User: The target is a DUF1905 domain-containing protein from Mycobacteriaceae: MVTYRNPGPISFDAVIEKPDRPGAYVEFPFSSVELFGVRARVPVHVRFDDTVDYTGSLAPYGGRHILGVRKEIQDTLGKSHGDTVHVELSLDTDRAEVAED

The starting antibody Fv, numbered sequentially along each chain: VH: QVQLVQSGAEVKKPGASVKVSCKASGYTLTGDYMNWVRQAPGQGLEWMGWILIDTDIVDYAQKVQGRVTMTADTSTSTAYMDLRSLRSDDTAVYYCARFDVLNNYPIMTVWGQGTTVTVSS VL: DIVMTQTPLSLSVTPGQPASISCKSSQSLLDEDGVIYLYWYLQKPGQPPQLLIYESSNLLSGVPDRFSGSGSGTDFTLKISRVEAEDVGIYYCMQSYSPPLTFGQGTKVEIK

Modelled complex:
């Protein structure tokens, strides 16, 4: 059973990446271990560019965490690979059990 | 307890396609990587790729790039691997395997039972 | 791609004797947080692979303590202090440091 630390809302700017494989993402620029207390996936609520809400997860990838940016989200934002997006995210406490102090 | 249950054995001709399913039970299939690994008769394990559930993100091994599509349907907790343009050297047992959390680490500990795919003329 | 090289590819062991399997990676599997993305699996005949050791040296719960793992960086070792009949199968090392995930070629362990 995984329990999470809840650091409250986090915001940052990130560049949408789409390497030579399908699927686009942004890198989470902070340590999930330091903020959430886990190396596993982190269930999150996300808002992109103050306009598009998304419920997803920060996922482990190559020693870091990433956040997928689905094609539907890219299309709604009018953004794609190489564009900067503003990200606000918070722990999804409906899916994540918060650790007791 | 998490289980992965795969679809049954398939016999295919060269040039056909196969779609193997992998249903998660005892757990909701969201936000995890689902891996696909195959094993040809008498050979070692070969990673084919993964899908990050609830995203468009997939990563495929170069050997199957262009012929494979990995998808998931979270409403049924089922992942799929579709391999096209089958060749005789695609004959293998195909496994799904997901990350599970142990001691706060993502570890590939849950494997399906395997699906035998035989490609012969 | 990170290449994983196992040696030997085959072992024939008298019951009760030790066994040792080497795995070498073409790149370091150690991240900046000190995590080692090296895993050992056993595939018994007719079964899917099962995890034995995670992050180079940690035994999965329920794995007998005659199994041990060691190593960091690029050189890793799995040891069985006393091989038993139930240890027969093919042992694989695997890295999850970066995609593509890659396995060693496997080491077949048999009882002679």
């Amino acid at each position: 059973m995984v329990t999470y630390r809840n650091p409250g809302p986090i915001s940052f700017d990130a560049v949408i990446e789409k390497p030579d494989r399908p699927g686009a993402y942004v890198e989470f620029p902070f340590s999930s271990v330091e903020l959430f207390g886990v190396r596993a996936r982190v269930p999150v609520h996300v808002r992109f560019d103050d306009t598009v809400d998304y419920t997803g997860s920060l996922a482990p990838y190559g020693g870091r965490h990433i956040l997928g940016v689905r094609k539907e989200i890219q299309d709604t934002l009018g953004k794609s690979h190489g564009d900067t997006v503003h990200v606000e995210l918070s722990l999804d406490t409906d899916r994540a059990e918060v650790a007791e102090d | 307890q998490v289980q992965l249950v795969q679809s049954g054995a398939e016999v295919k001709k060269p040039g056909a396609s196969v779609k193997v399913s992998c249903k998660a039970s005892g757990y909701t299939l969201t936000g995890d990587y689902m891996n696909w690994v195959r094993q040809a008769p008498g050979q070692g394990l070969e990673w084919m790729g993964w899908i990050l559930i609830d995203t468009d993100i997939v990563d495929y091994a170069q050997k199957v790039q262009g012929r494979v599509t990995m998808t998931a349907d979270t409403s049924t907790s089922t992942a799929y691997m579709d391999l096209r343009s089958l060749r005789s050297d695609d004959t293998a047992v195909y496994y799904c395997a997901r990350f599970d959390v142990l001691n706060n680490y993502p570890i590939m500990t849950v494997w399906g039972q395997g699906t035998t795919v035989t490609v012969s003329s | 791609d990170i290449v994983m090289t196992q040696t030997p590819l085959s072992l024939s062991v008298t019951p009760g004797q030790p066994a040792s399997i080497s795995c070498k990676s073409s790149q370091s599997l150690l991240d900046e947080d000190g995590v080692i993305y090296l895993y050992w699996y056993l595939q018994k005949p007719g079964q899917p692979p099962q995890l034995l050791i995670y992050e180079s040296s940690n035994l999965l719960s329920g794995v007998p303590d005659r199994f041990s793992g060691s190593g960091s960086g690029t050189d890793f070792t799995l040891k069985i202090s006393r091989v038993e009949a139930e240890d027969v199968g093919i042992y694989y090392c695997m890295q999850s440091y970066s995609p593509p995930l890659t396995f060693g070629q496997g080491t077949k362990v048999e009882i002679k």

Advisor: Every structure and binding outcome here is computed, not measured.

User: The first step is VH V58I. Val58, in CDR-H2, touches target Pro22 and shares a backbone hydrogen bond with it. Characterise the effect on binding.

Advisor: Favourable: predicted binding improves, making this the template for further mutations. Ile58 keeps both contacts, while VH Asp56 gains a backbone bond with target Gly23 and VH Asp59 packs against target Tyr61. The benefit may come through these neighbours.

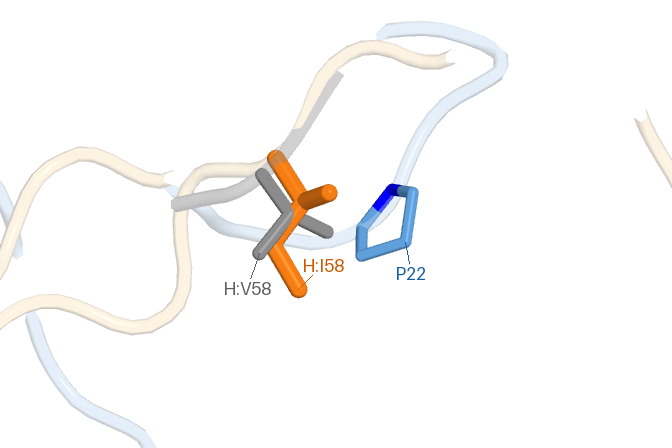
VH V58I beside target Pro22, with the old side chain gray, the new orange and the target blue. Dashes in these pictures mark polar contacts in a single prediction; the text goes by what most predictions agree on, which may be fewer bonds.

User: VH Asn104, in CDR-H3, rests against target Val2 and Val38. True or false: N104S binds less well than the template.

Advisor: True, it is predicted to bind less well. Ser104 makes no lasting contact, probably because it is too short.

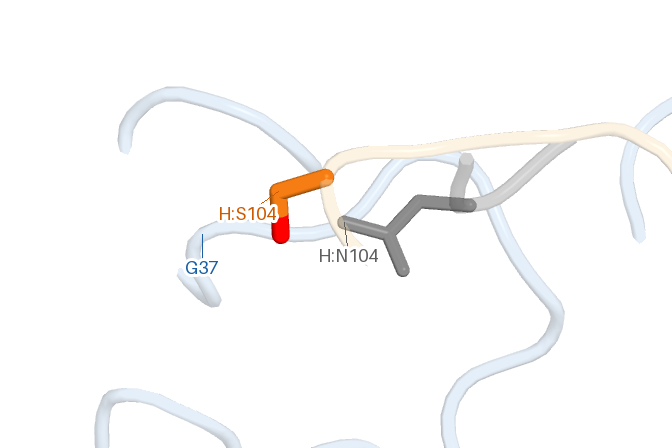
VH N104S near target Gly37, with the old binder overlaid on the new pose.

User: VH Gly31, in CDR-H1, grazes target Arg41 and Ser57. How would G31Y change the interaction?

Advisor: It is predicted to strengthen it, and joins the template. Tyr31 lies against Arg41, plausibly supplying surface that glycine lacks. CDR-H2 also trades several contacts, gaining a hydrogen bond from Asp54 to target Ser57.

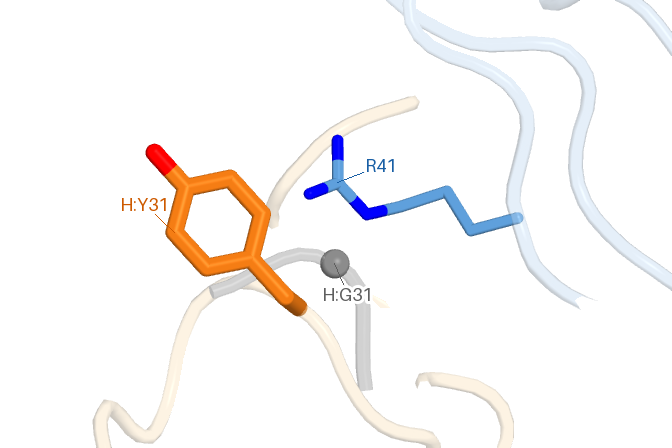
VH G31Y beside target Arg41, with the old binder overlaid on the new pose.

User: VH Asp54 hydrogen-bonds to target Ser57 and, through its backbone, target Arg70. Characterise the effect of D54N.

Advisor: Strongly unfavourable: predicted binding suffers badly. Asn54 keeps the Arg70 bond but loses Ser57, and VH Val101 loses its backbone bond with target Arg41. Since size hardly changes, negative charge probably matters near these arginines.

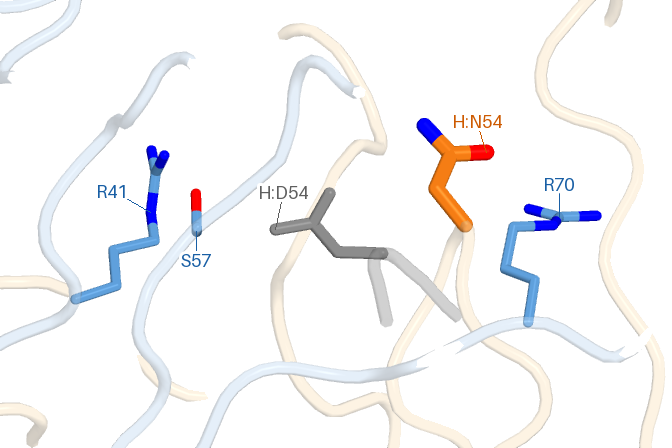
VH D54N with target Arg41, Ser57 and Arg70.

User: VH Thr55 skims target residues including Ser57, Ala59 and Gly68; VL Leu60, in CDR-L2, has no stable contact. True or false: VH T55H + VL L60E weakens binding.

Advisor: True, as modelled. His55 bonds to the Ser57 and Gly68 backbones and packs closely, while VH Ile57 loses target Tyr61. The added contacts do not explain the decline, and neither mutation can be blamed alone.

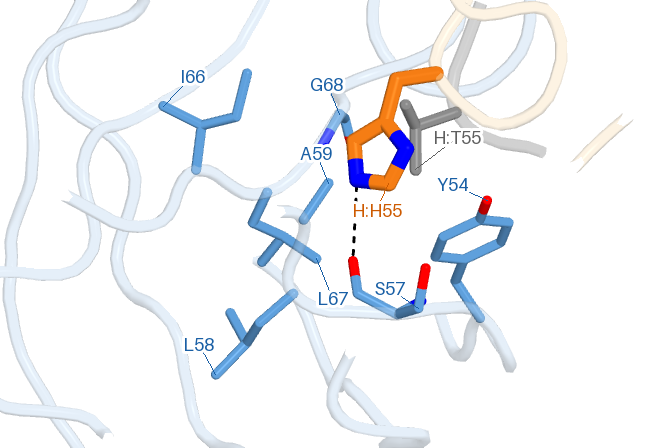
VH T55H among target residues including Ser57, Ala59, Leu67 and Gly68.

User: In the current template, the backbone of VH Ile58 bonds to target Lys18. How would I58T change the interaction?

Advisor: It is expected to weaken it. Thr58 only brushes target Pro22, and VH Ile57 loses target Tyr61 and Ile66. Isoleucine, larger and more hydrophobic than valine or threonine, may support this loop better.

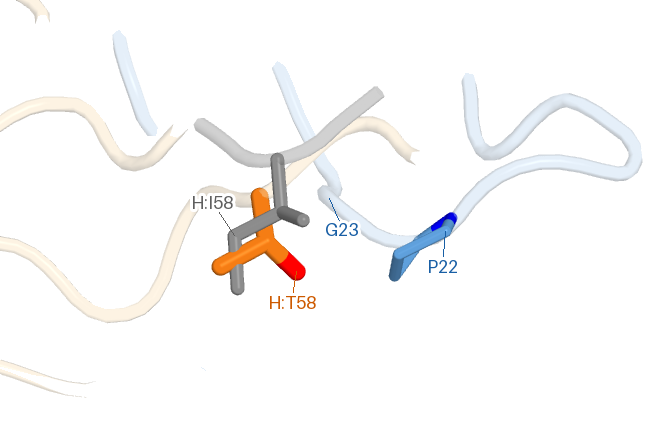
VH I58T beside target Pro22 and Gly23.

User: VH Asp54 bonds to target Ser57 and Arg70; VH Val101, in CDR-H3, pairs backbones with target Arg41 and touches Pro60. Characterise D54E + V101T.

Advisor: Favourable: predicted binding improves, and both enter the template. Glu54 retains the charge and both bonds. Thr101 keeps valine's contacts and adds a hydrogen bond and packing with Arg41, which also gains a salt bridge to VH Asp32. Fuller engagement of Arg41 may explain the gain, though the mutations' contributions cannot be separated.

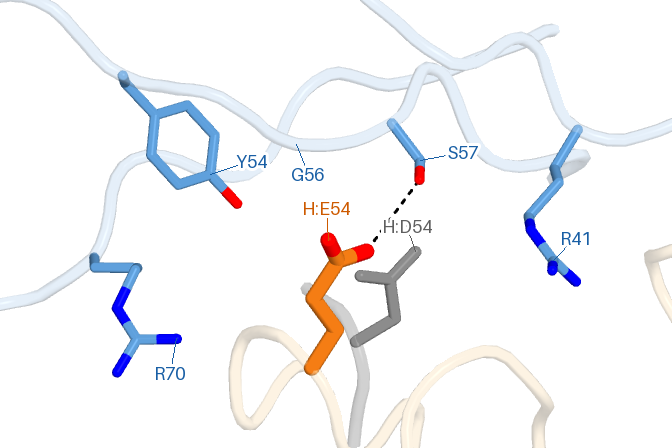
VH D54E with target Arg41, Tyr54, Gly56, Ser57 and Arg70.

User: VH Leu52, in CDR-H2, sits against target Ala59. True or false: L52V binds less well than the template.

Advisor: True, predicted binding is weaker. Val52 loses the contact, apparently lacking the reach, and VH Pro106 stops packing against target Arg39.

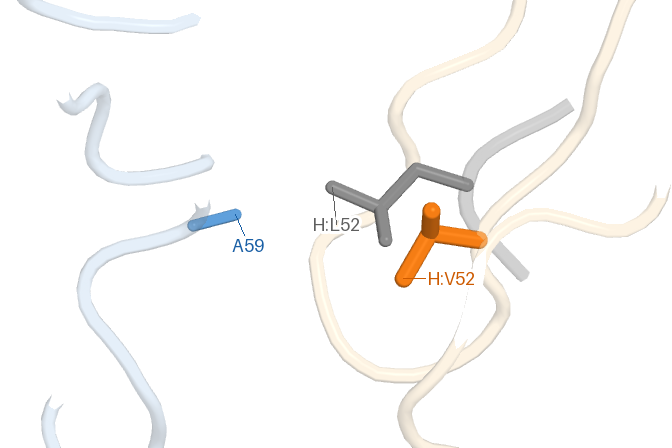
VH L52V beside target Ala59.

User: VH Tyr33 touches target Pro60 and bonds to its backbone; VL Tyr37, in CDR-L1, covers target Gly62 and Gly63. How would VH Y33T + VL Y37F change the interaction?

Advisor: It is predicted to weaken it. Phe37 still covers both glycines, but Thr33 loses Pro60, and VH Asp32 loses its salt bridge. That points toward the VH mutation without isolating it.

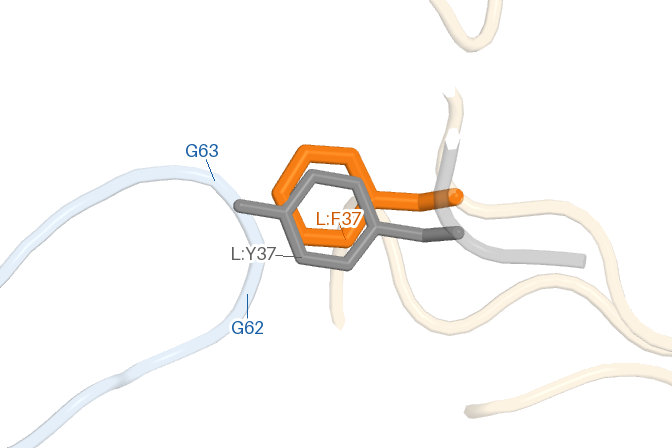
VL Y37F beside target Gly62 and Gly63.

User: VH Thr101 hydrogen-bonds to target Arg41 and packs against it and Pro60. Characterise T101D.

Advisor: Very unfavourable: computed binding falls sharply, despite a new salt bridge to Arg41. Asp101 gives up Pro60, and VH Leu102 comes off Arg41. Perhaps this snug site suits neutral, branched valine or threonine because burying a charge is costly.

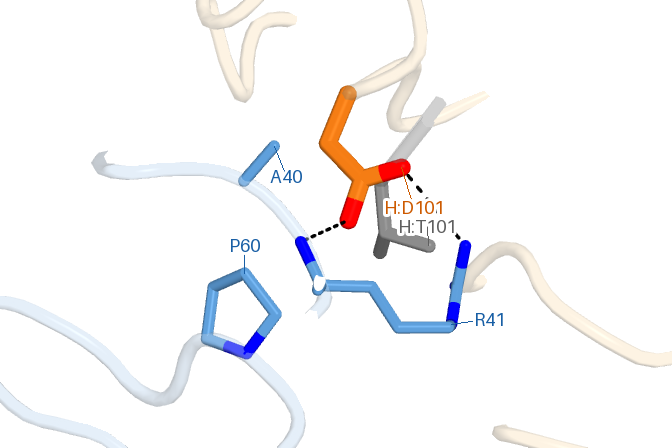
VH T101D with target Ala40, Arg41 and Pro60.

User: VL Tyr97, in CDR-L3, shares a backbone bond with target Gly63. True or false: Y97L weakens binding.

Advisor: False; it is predicted to bind about as well, and the template stays. Leu97 only grazes Gly62 and Gly63, suggesting that bond contributes little.

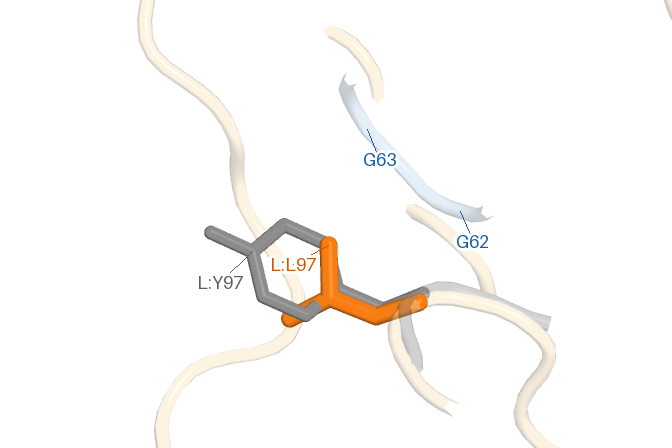
VL Y97L beside target Gly62 and Gly63.

User: VL Tyr37 covers those same target glycines, while VL Ser96 brushes Gly62. How would Y37L + S96E change the interaction?

Advisor: It likely wouldn't change predicted binding, so neither is kept. Both new residues make only glancing contact. VL Asp31 now meets Gly63, perhaps offsetting the lost ring.

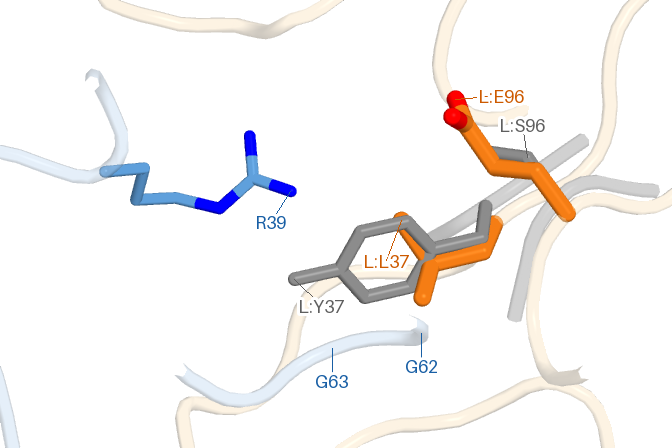
VL Y37L + S96E with target Arg39, Gly62 and Gly63.

User: VL Val35, in CDR-L1, leans on target Arg39. Characterise V35I.

Advisor: Neutral: modelled binding is essentially unaltered, and valine stays. Ile35 makes the same contact, its extra carbon apparently adding little.

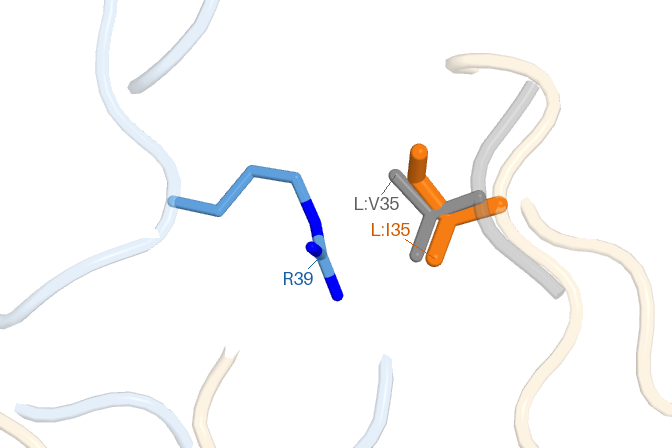
VL V35I beside target Arg39.

User: VH Tyr31 lies against target Arg41. True or false: Y31K binds less well than the template.

Advisor: True, predicted binding is far weaker. Lys31 still contacts Arg41 but sits near target Arg95, and VH Glu54 loses its bond to target Ser57. Repulsion between positive charges, along with the missing ring, is a likely cause.

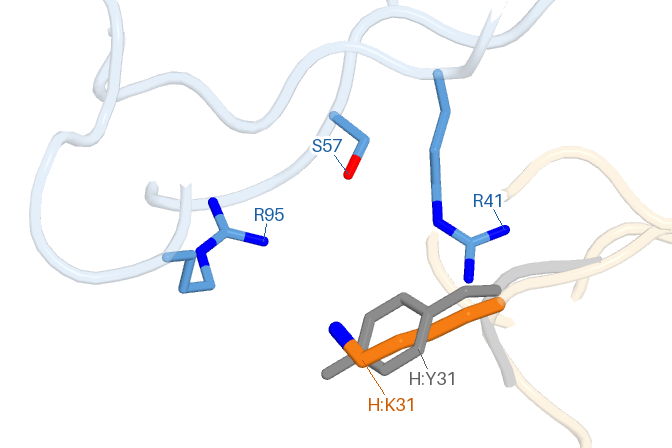
VH Y31K with target Arg41, Ser57 and Arg95.

User: VH Glu54 bonds to target Ser57 and Arg70. How would E54W change the interaction?

Advisor: It is predicted to weaken it greatly. Trp54 keeps the Arg70 bond, bonds to target Tyr54 and touches Gly56, but loses Ser57. As with asparagine, giving up the acid and that bond appears costly.

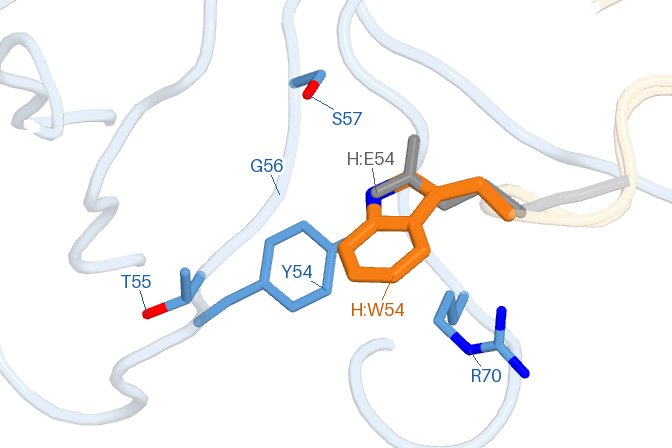
VH E54W with target Tyr54, Thr55, Gly56, Ser57 and Arg70.

User: Which design comes out best, and what does this target want?

Advisor: The best carries VH G31Y + D54E + V58I + V101T: VH: QVQLVQSGAEVKKPGASVKVSCKASGYTLTYDYMNWVRQAPGQGLEWMGWILIETDIIDYAQKVQGRVTMTADTSTSTAYMDLRSLRSDDTAVYYCARFDTLNNYPIMTVWGQGTTVTVSS VL: DIVMTQTPLSLSVTPGQPASISCKSSQSLLDEDGVIYLYWYLQKPGQPPQLLIYESSNLLSGVPDRFSGSGSGTDFTLKISRVEAEDVGIYYCMQSYSPPLTFGQGTKVEIK

It is predicted to bind far better than the start, with a confidently modelled interface.

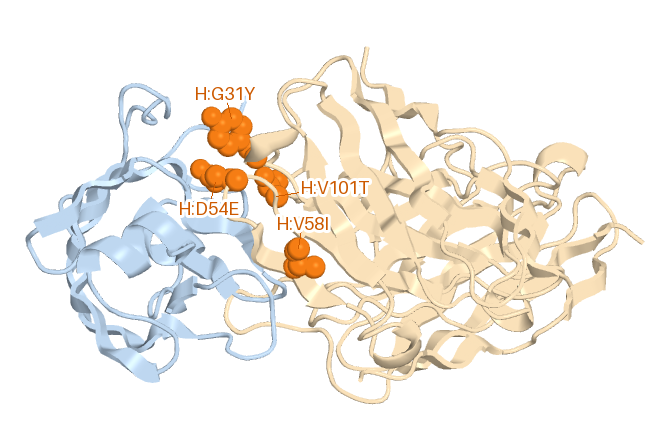
The final complex, with the target pale blue, the binder pale orange and the mutated side chains as orange spheres.

The predictions favour an interface carried mainly by VH. Around target Arg41, they favour an aromatic ring at VH 31, the salt bridge from Asp32 and a neutral threonine at 101. Near target Ser57 and Arg70, they favour an acid at VH 54. They also prefer hydrophobic isoleucine at VH 58 and side chains with enough reach: VH Leu52 to target Ala59, VH Asn104 to target Val38 and probably VH Tyr33 to target Pro60. VL 35, 37, 96 and 97 tolerate mutations without apparent gain.

They disfavour lysine at VH 31, an uncharged residue at 54, shorter side chains at 52 and 104, and aspartate at 101, even with an arginine beside it.